# Nanobody mutations against the transcriptional regulator MraZ

The target is MraZ from Actinomycetota: MFLGTTTRTVDDKGRVVLPKLFRGELAPSCVVTKGQDGNLLIYSQEGWNQRAAEVRAGHSRETSAGRRFRRLMFFGAASQQSMDGQGRLTVTPELRNHAGIECGEEVVVVGVDDEIEVWSASAFRSHVEEAENPSPGAEER

Starting nanobody, numbered sequentially rather than by an antibody scheme: QVQLVESGGGLVQVGGSLRLSCVVSGSISDLILLGWYRQAPGKRREMVADILPGGSTFYAGSVKGRFTISRDNAKKTSYLQMNNVKPEDTGVYYCRLYVLRFYWGQGTQVTVSS

Predicted complex (target, then binder):
């Protein structure tokens, strides 16, 4: 279970130091993939297996839309990794491009139960503004 | 309880300067997005500036280059330095904090006189 919000700076090699409290569940390996809000998601291996089962159920490989989502947004975009000795994960250039993250810049790291979200500063601010003025259909109804 | 208290508002002459402060107090340990919003009479509340803990800043186009937001994380305080103020800058200035939900201050009046 991942909880809380903090910020980190992406170093010149695209690495992000994970919050110490998150590291135990992310060993020996974890998965980084695209988030649907223009962010990144980090899963423990267990959380990944559970989320992957949900994606299979919700995105049929028998449809073009389902195959596209699986390839471009979830499985095909995923990067399995291990933290280095300093608790850092490398965000690949492709994932940084998806999330609008530049090396040397601030990111917001959010623990959301079984997921860790990583946001560029600008994307986080935009998402906060959307939460203040939500789109139609984002509500339960 | 989380409380945001603005100070530093008042009367300022066109072209002058003013510095607003917002102190955050209460049972909250991690301040994430701090900002300043303003509302002129008969208008919607609008964003002025936002700042993240590591110093990333965002400005409305109308104030960029004239206003500077900063923060002191140890004091849980944000500052808005308003330079070269214009009549259009008149309004009630609100401190805003976002951490999972929005928290707002009561506002401080800024009046730009000619």
């Amino acid at each position: 279970m991942f909880l809380g919000t903090t910020t980190r700076t992406v170093d010149d090699k695209g690495r992000v130091v994970l919050p110490k409290l998150f590291r135990g569940e992310l060993a020996p390996s974890c998965v980084v993939t695209k988030g649907q809000d223009g962010n990144l998601l980090i899963y423990s291996q267990e959380g990944w297996n559970q989320r992957a089962a949900e994606v299979r159920a919700g995105h049929s490989r028998e449809t073009s839309a389902g195959r596209r989502f699986r390839r471009l947004m979830f499985f095909g975009a995923a990067s399995q990794q291990s933290m280095d000795g300093q608790g850092r994960l490398t965000v690949t250039p492709e994932l940084r491009n998806h999330a609008g993250i530049e090396c040397g810049e601030e990111v917001v790291v959010v623990g959301v139960d079984d997921e860790i979200e990583v946001w560029s500063a600008s994307a986080f601010r935009s998402h906060v503004e959307e939460a203040e003025n939500p789109s139609p259909g984002a509500e339960e109804r | 309880q989380v409380q945001l208290v603005e100070s530093g508002g008042g009367l300022v002459q066109v072209g002058g300067s003013l510095r607003l402060s917002c102190v955050v107090s209460g049972s909250i340990s991690d301040l994430i997005l701090l900002g300043w919003y303003r509302q002129a009479p008969g208008k919607r509340r609008e964003m002025v500036a936002d700042i993240l803990p590591g110093g990333s800043t965002f400005y409305a186009g109308s104030v960029k280059g004239r206003f500077t937001i900063s923060r002191d994380n140890a004091k849980k305080t944000s500052y808005l330095q308003m330079n070269n103020v214009k009549p259009e800058d008149t309004g009630v200035y609100y401190c805003r904090l976002y951490v999972l939900r929005f928290y707002w201050g009561q506002g401080t009046q800024v009046t730009v006189s000619s």

Every structure here is predicted, and every binding outcome is inferred from those structures rather than measured.

Trial 1. In the presence of L52T, predicted binding to the target appears greatly diminished. In the starting design, L52 in CDR2 rests against target E106, V108 and A121, whereas the mutant cannot be placed on the target with confidence. Threonine is shorter and more polar than leucine, so it probably covers this partly hydrophobic patch poorly. The starting design remains the parent, the design on which the next mutation is made.

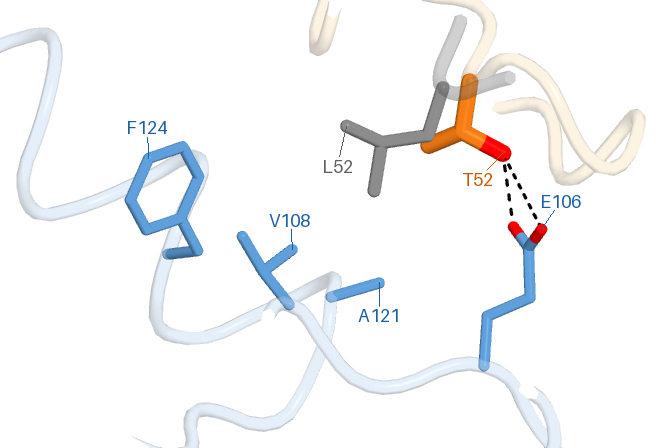
L52T beside target E106, V108, A121 and F124, with the old side chain in gray, the new one in orange and target residues in blue. Throughout, dashed lines are the polar contacts of just the one model drawn; the text goes by what most predictions agree on, which may be fewer bonds.

Trial 2. Engineered into the parent, the F58D mutation is predicted to preserve binding. F58 in CDR2 lies across target helix residues A121, S122 and R125, of which the aspartate reaches only R125. Its binder neighbors adjust: L52 now touches target R125, and S56 forms hydrogen bonds to that arginine while giving up one to target E106. These gains may offset the loss of the ring. The mutation is not carried forward.

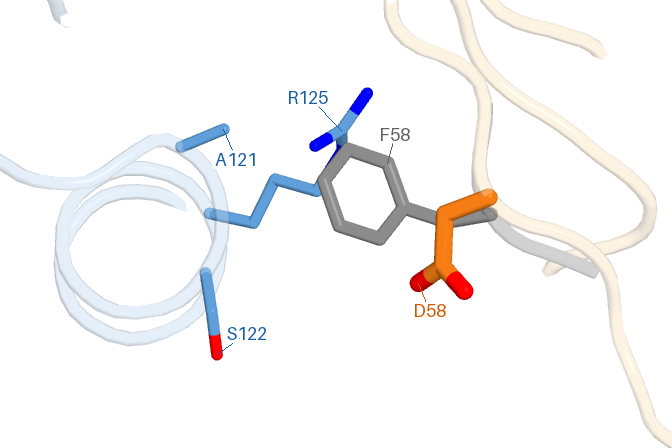
F58D beside target A121, S122 and R125.

Trial 3. Carrying S56L, the binder is predicted to bind far worse than the parent. S56 in CDR2 sits against target E106 and hydrogen-bonds to it through both backbone and side chain. The leucine variant has no reliable binding pose. Leucine lacks a hydroxyl to offer the carboxylate, and its bulk may also crowd the backbone bond. The parent keeps S56.

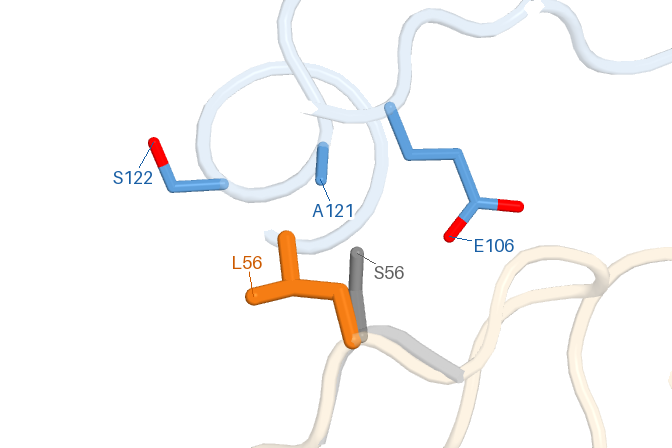
S56L laid onto the parent's pose, with target E106, A121 and S122.

Trial 4. With G54Y/F102W present, modelled binding appears essentially unaffected. In CDR2, Y54 retains the glycine's backbone hydrogen bond to target E106 and adds packing against target T7, T9 and E106. In CDR3, W102 covers target V128 and E132, as the phenylalanine does. Elsewhere, binder I32 loses target F124, binder L52 loses target V108, and binder R96 comes near the similarly charged target R125. Gains and losses may cancel, though the two mutations cannot be judged separately. Neither is kept.

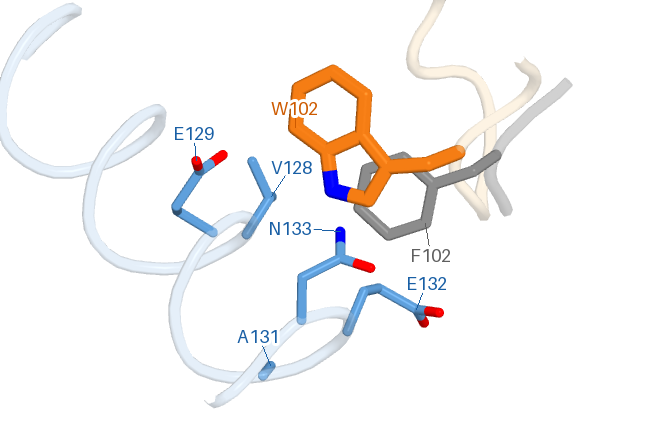
F102W beside target V128, E129, A131, E132 and N133.

Trial 5. Introduced into the parent, S56T tightens predicted binding. Threonine keeps both of serine's hydrogen bonds to target E106, along with the packing against it, so the contacts alone do not explain the gain. One inference that also fits S56L is that this position needs a hydroxyl, and that an added methyl steadies it or fills a little space. The S56T design becomes the parent.

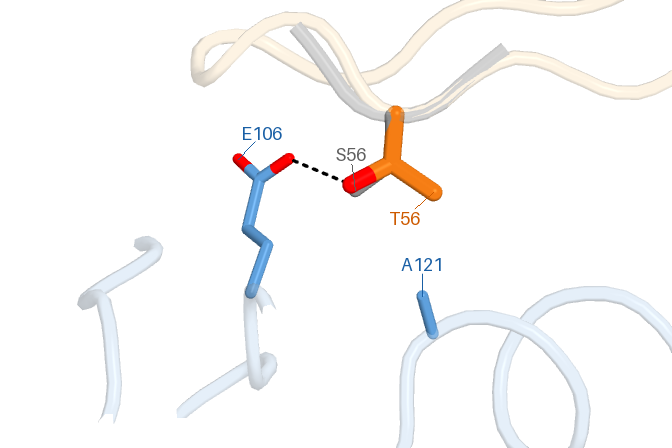
S56T beside target E106 and A121.

Trial 6. With D50F, the binder is expected to bind much worse than the parent. D50 in CDR2 forms a salt bridge with target R125, although it also lies near the negative charge of target E129. With phenylalanine there, the prediction settles on no dependable pose. Losing the charge pair and inserting a large ring probably cost far more than is gained by relieving the repulsion. D50 stays.

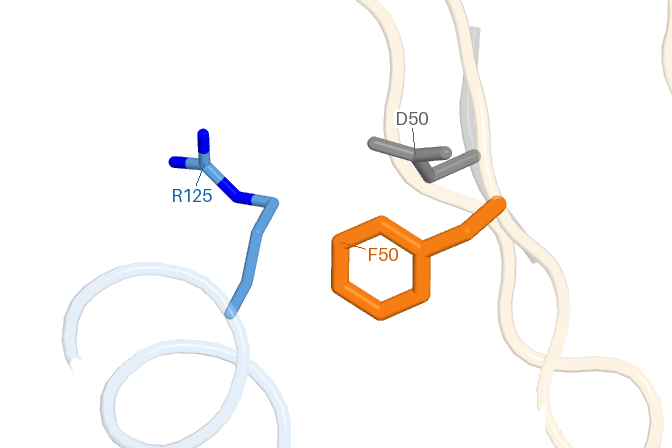
D50F beside target R125.

Trial 7. In the presence of R96G, computed binding appears about unchanged. In the parent, R96 in CDR3 forms a salt bridge with target E129, while glycine makes no lasting contact. Framework residue Y37 also loses its hydrogen bond to target E129. In return, binder D50 no longer sits close to that glutamate, and binder L33 gains contact with target V128. The polar links to E129 thus seem dispensable, perhaps because these adjustments compensate. The parent is unchanged.

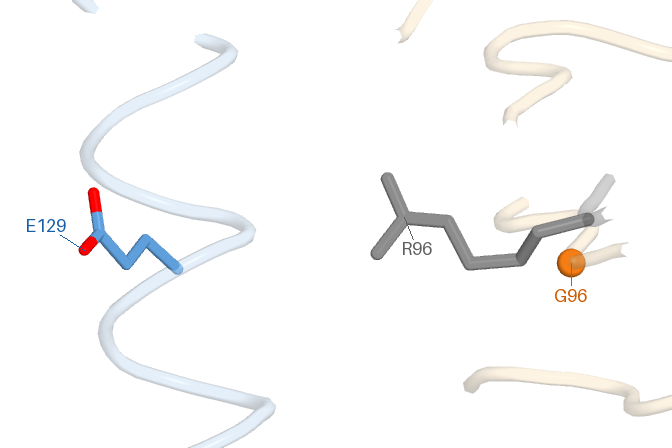
R96G beside target E129.

Trial 8. Engineered into the parent, the Y98R mutation sharply loosens predicted binding. Y98 in CDR3 lies against F124 and V128, a hydrophobic patch on the target helix. Arginine keeps only V128, and binder F102 loses its own contact with that valine, although binder I32 picks up target T6. A flexible, charged side chain is probably a poor substitute for an aromatic ring on this surface. The mutation is dropped.

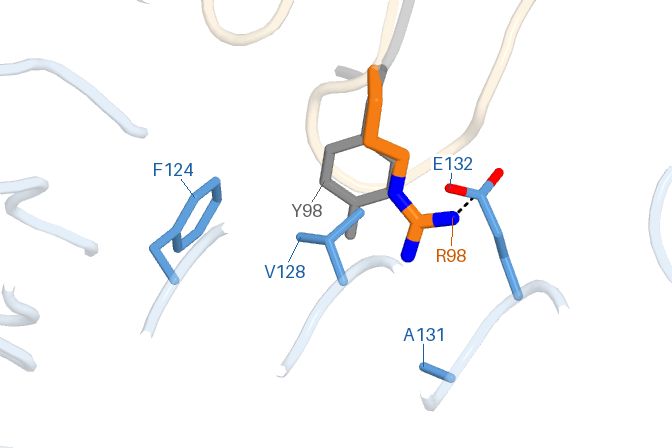
Y98R beside target F124, V128, A131 and E132.

Trial 9. Carrying R101E, the binder is predicted to bind like the parent. Neither arginine nor glutamate at this CDR3 position makes a persistent contact with the target, which probably explains why even a charge reversal matters so little. The parent keeps R101.

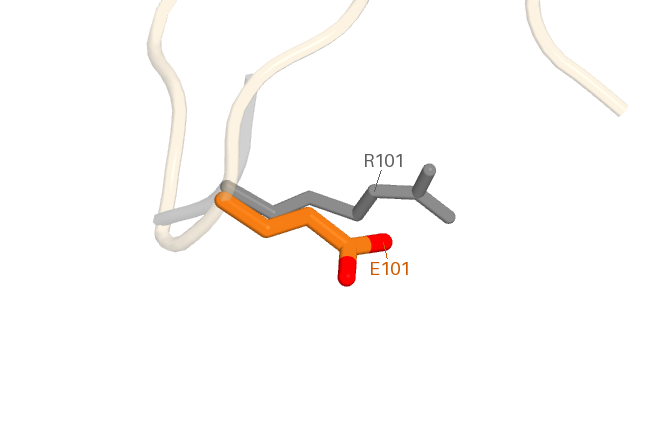
R101E, with no target residue close enough to be drawn.

Trial 10. In the presence of F58W, modelled binding appears enhanced. Phenylalanine touches target A121, S122 and R125, and tryptophan touches only A121 and R125, so the gain does not come from new partners. The broader indole may lie more favorably against the arginine, as aromatic faces often do against cations. Since F58D is tolerated, a ring seems to be one of several ways to engage target R125. F58W joins S56T in the parent.

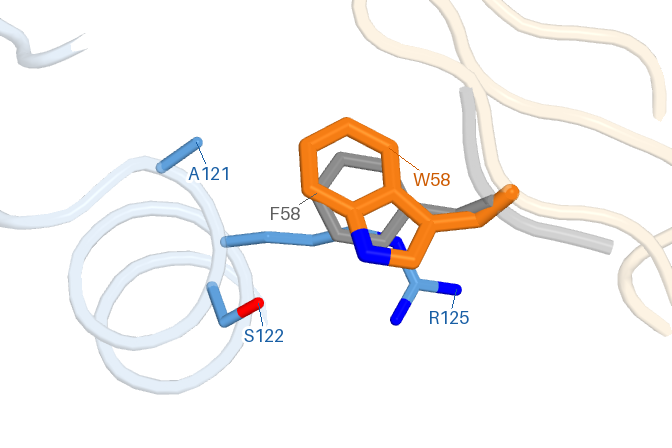
F58W beside target A121, S122 and R125.

Trial 11. Built into the parent, Y98K greatly weakens predicted binding. Lysine keeps the tyrosine's contact with target V128 but loses target F124, just as arginine does. Here no other contacts change, which supports the inference that the harm arises at position 98 itself, from lost aromatic packing, a charge beside a hydrophobic patch, or both. Y98 stays.

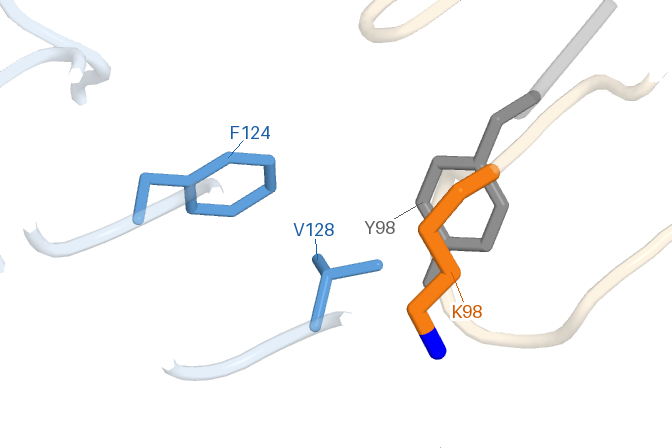
Y98K beside target F124 and V128.

Trial 12. Carrying W58Q/Y98L, the binder is expected to bind far worse than the parent. The pair removes two rings from the target helix, W58 from target A121 and R125 and Y98 from target F124 and V128. No trustworthy pose remains from which to read new contacts. Lost aromatic packing is a plausible cause, but the trial does not show how much each mutation contributes. Both are discarded.

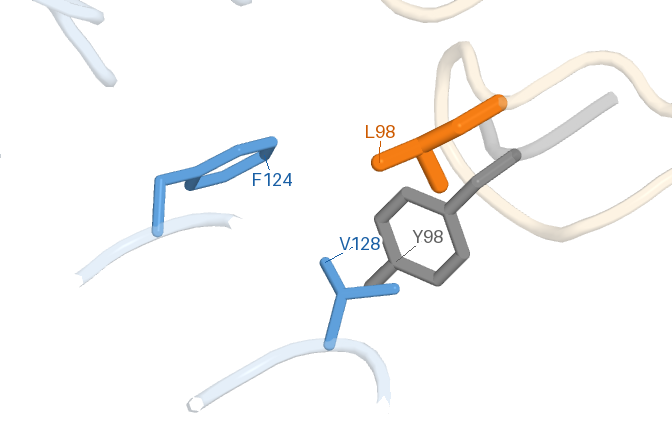
Y98L beside target F124 and V128.

Trial 13. With S29D/G54L present, predicted binding appears enhanced. Position 29 in CDR1 has no stable target contact as either serine or aspartate. L54 preserves the backbone hydrogen bond to target E106 and adds packing against target R8 and E106, where glycine has no side chain to offer. Leucine may cover the aliphatic parts of these charged residues, but neither mutation is tested alone, so the gain belongs to the pair. Both enter the parent.

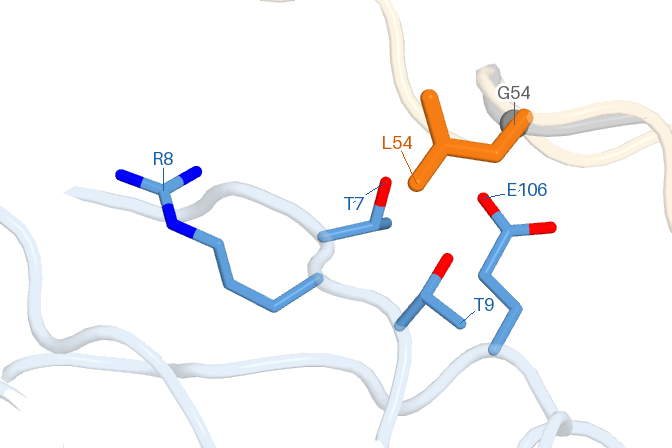
G54L beside target T7, R8, T9 and E106.

Trial 14. Engineered into the parent, the D50P mutation loosens computed binding. Proline touches target R125 but cannot form the aspartate's salt bridge. The repulsion from target E129 disappears, binder L33 gains target R125 and binder F102 gains target E129, yet these changes do not make up the difference. Together with D50F, this suggests that the charge pair matters, although proline may also strain the backbone. The parent keeps D50.

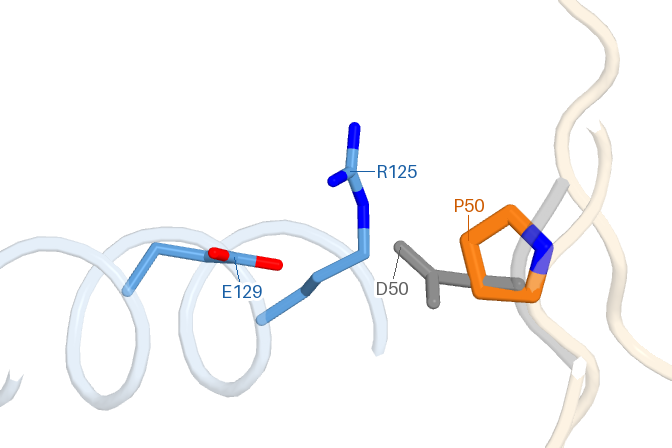
D50P beside target R125 and E129.

Trial 15. With L52F/R96F, the binder is predicted to bind worse than the parent. F52 keeps the leucine's contacts with target E106, V108 and A121 and also reaches target F124, while F96 gives up the salt bridge to target E129 and finds no steady partner. The binder shifts on the target: its I32, L33 and Y37 gain target T7, V128 and E132 respectively, its D50 moves away from target E129, and its W58 loses target A121. Because R96G is tolerated, crowding by F52 is a reasonable suspect, but a ring at position 96 could also be responsible. Neither mutation is kept.

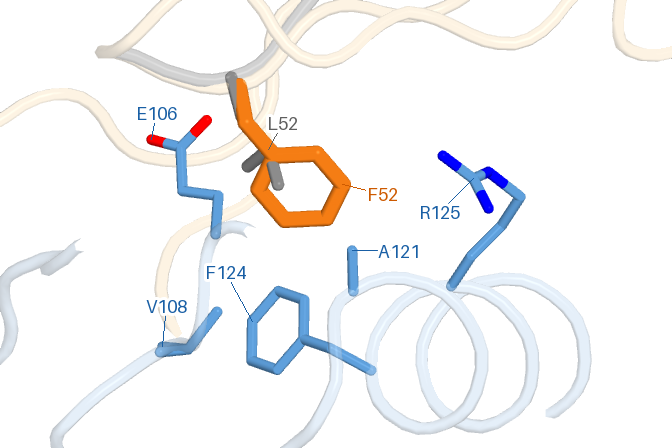
L52F beside target E106, V108, A121, F124 and R125.

Trial 16. In the presence of L33M, modelled binding appears largely unaffected. L33 in CDR1 only grazes target R125 and V128. Methionine makes firmer contact with R125, but binder L52 loses target V108, so one contact may simply be traded for another. The mutation is not carried forward.

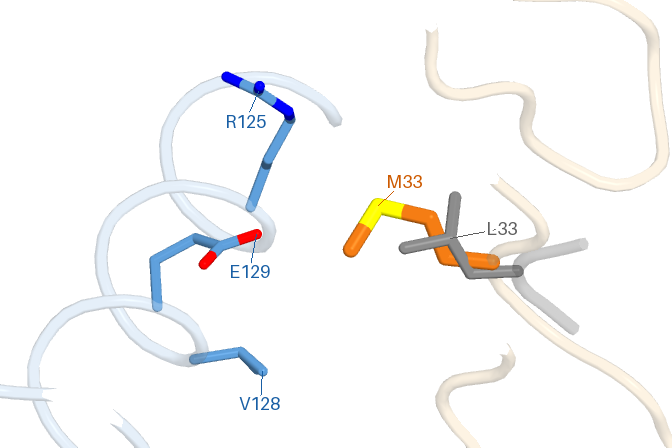
L33M beside target R125, V128 and E129.

The best design overall carries S29D/G54L/S56T/F58W. Its interface is modelled with confidence, and it is predicted to bind far better than the starting nanobody.

Final sequence: QVQLVESGGGLVQVGGSLRLSCVVSGSIDDLILLGWYRQAPGKRREMVADILPLGTTWYAGSVKGRFTISRDNAKKTSYLQMNNVKPEDTGVYYCRLYVLRFYWGQGTQVTVSS

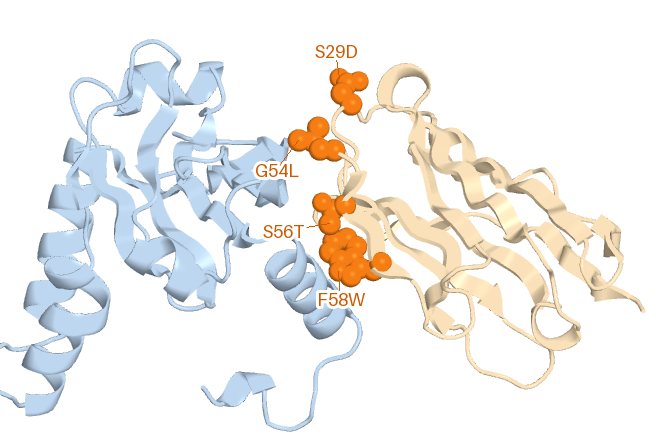
The whole final complex, with the target in pale blue, the binder in pale orange and the side chains of S29D/G54L/S56T/F58W as orange spheres.

The predictions favor a binder whose CDR2 spans the target's strands and helix. Around target E106, they favor a small hydroxyl-bearing residue at binder position 56, with threonine ahead of serine, and leucine at 52 to cover target V108 and A121. Leucine at binder position 54 adds packing while keeping the backbone bond to target E106, though its predicted benefit is seen only alongside S29D. Target R125 is best served by aspartate at binder position 50 and tryptophan at 58. Target F124 and V128 favor the binder's aromatic Y98, with binder I32 and F102 covering the same patch.

The changes to avoid are removing the acid at binder position 50, putting a small polar residue at 52, replacing the hydroxyl at 56 with hydrophobic bulk, and placing a positive charge at 98. The pairs W58Q/Y98L and L52F/R96F are also disfavored. Binder positions 33, 96 and 101 tolerate the single mutations tried there, with no clear change in predicted binding.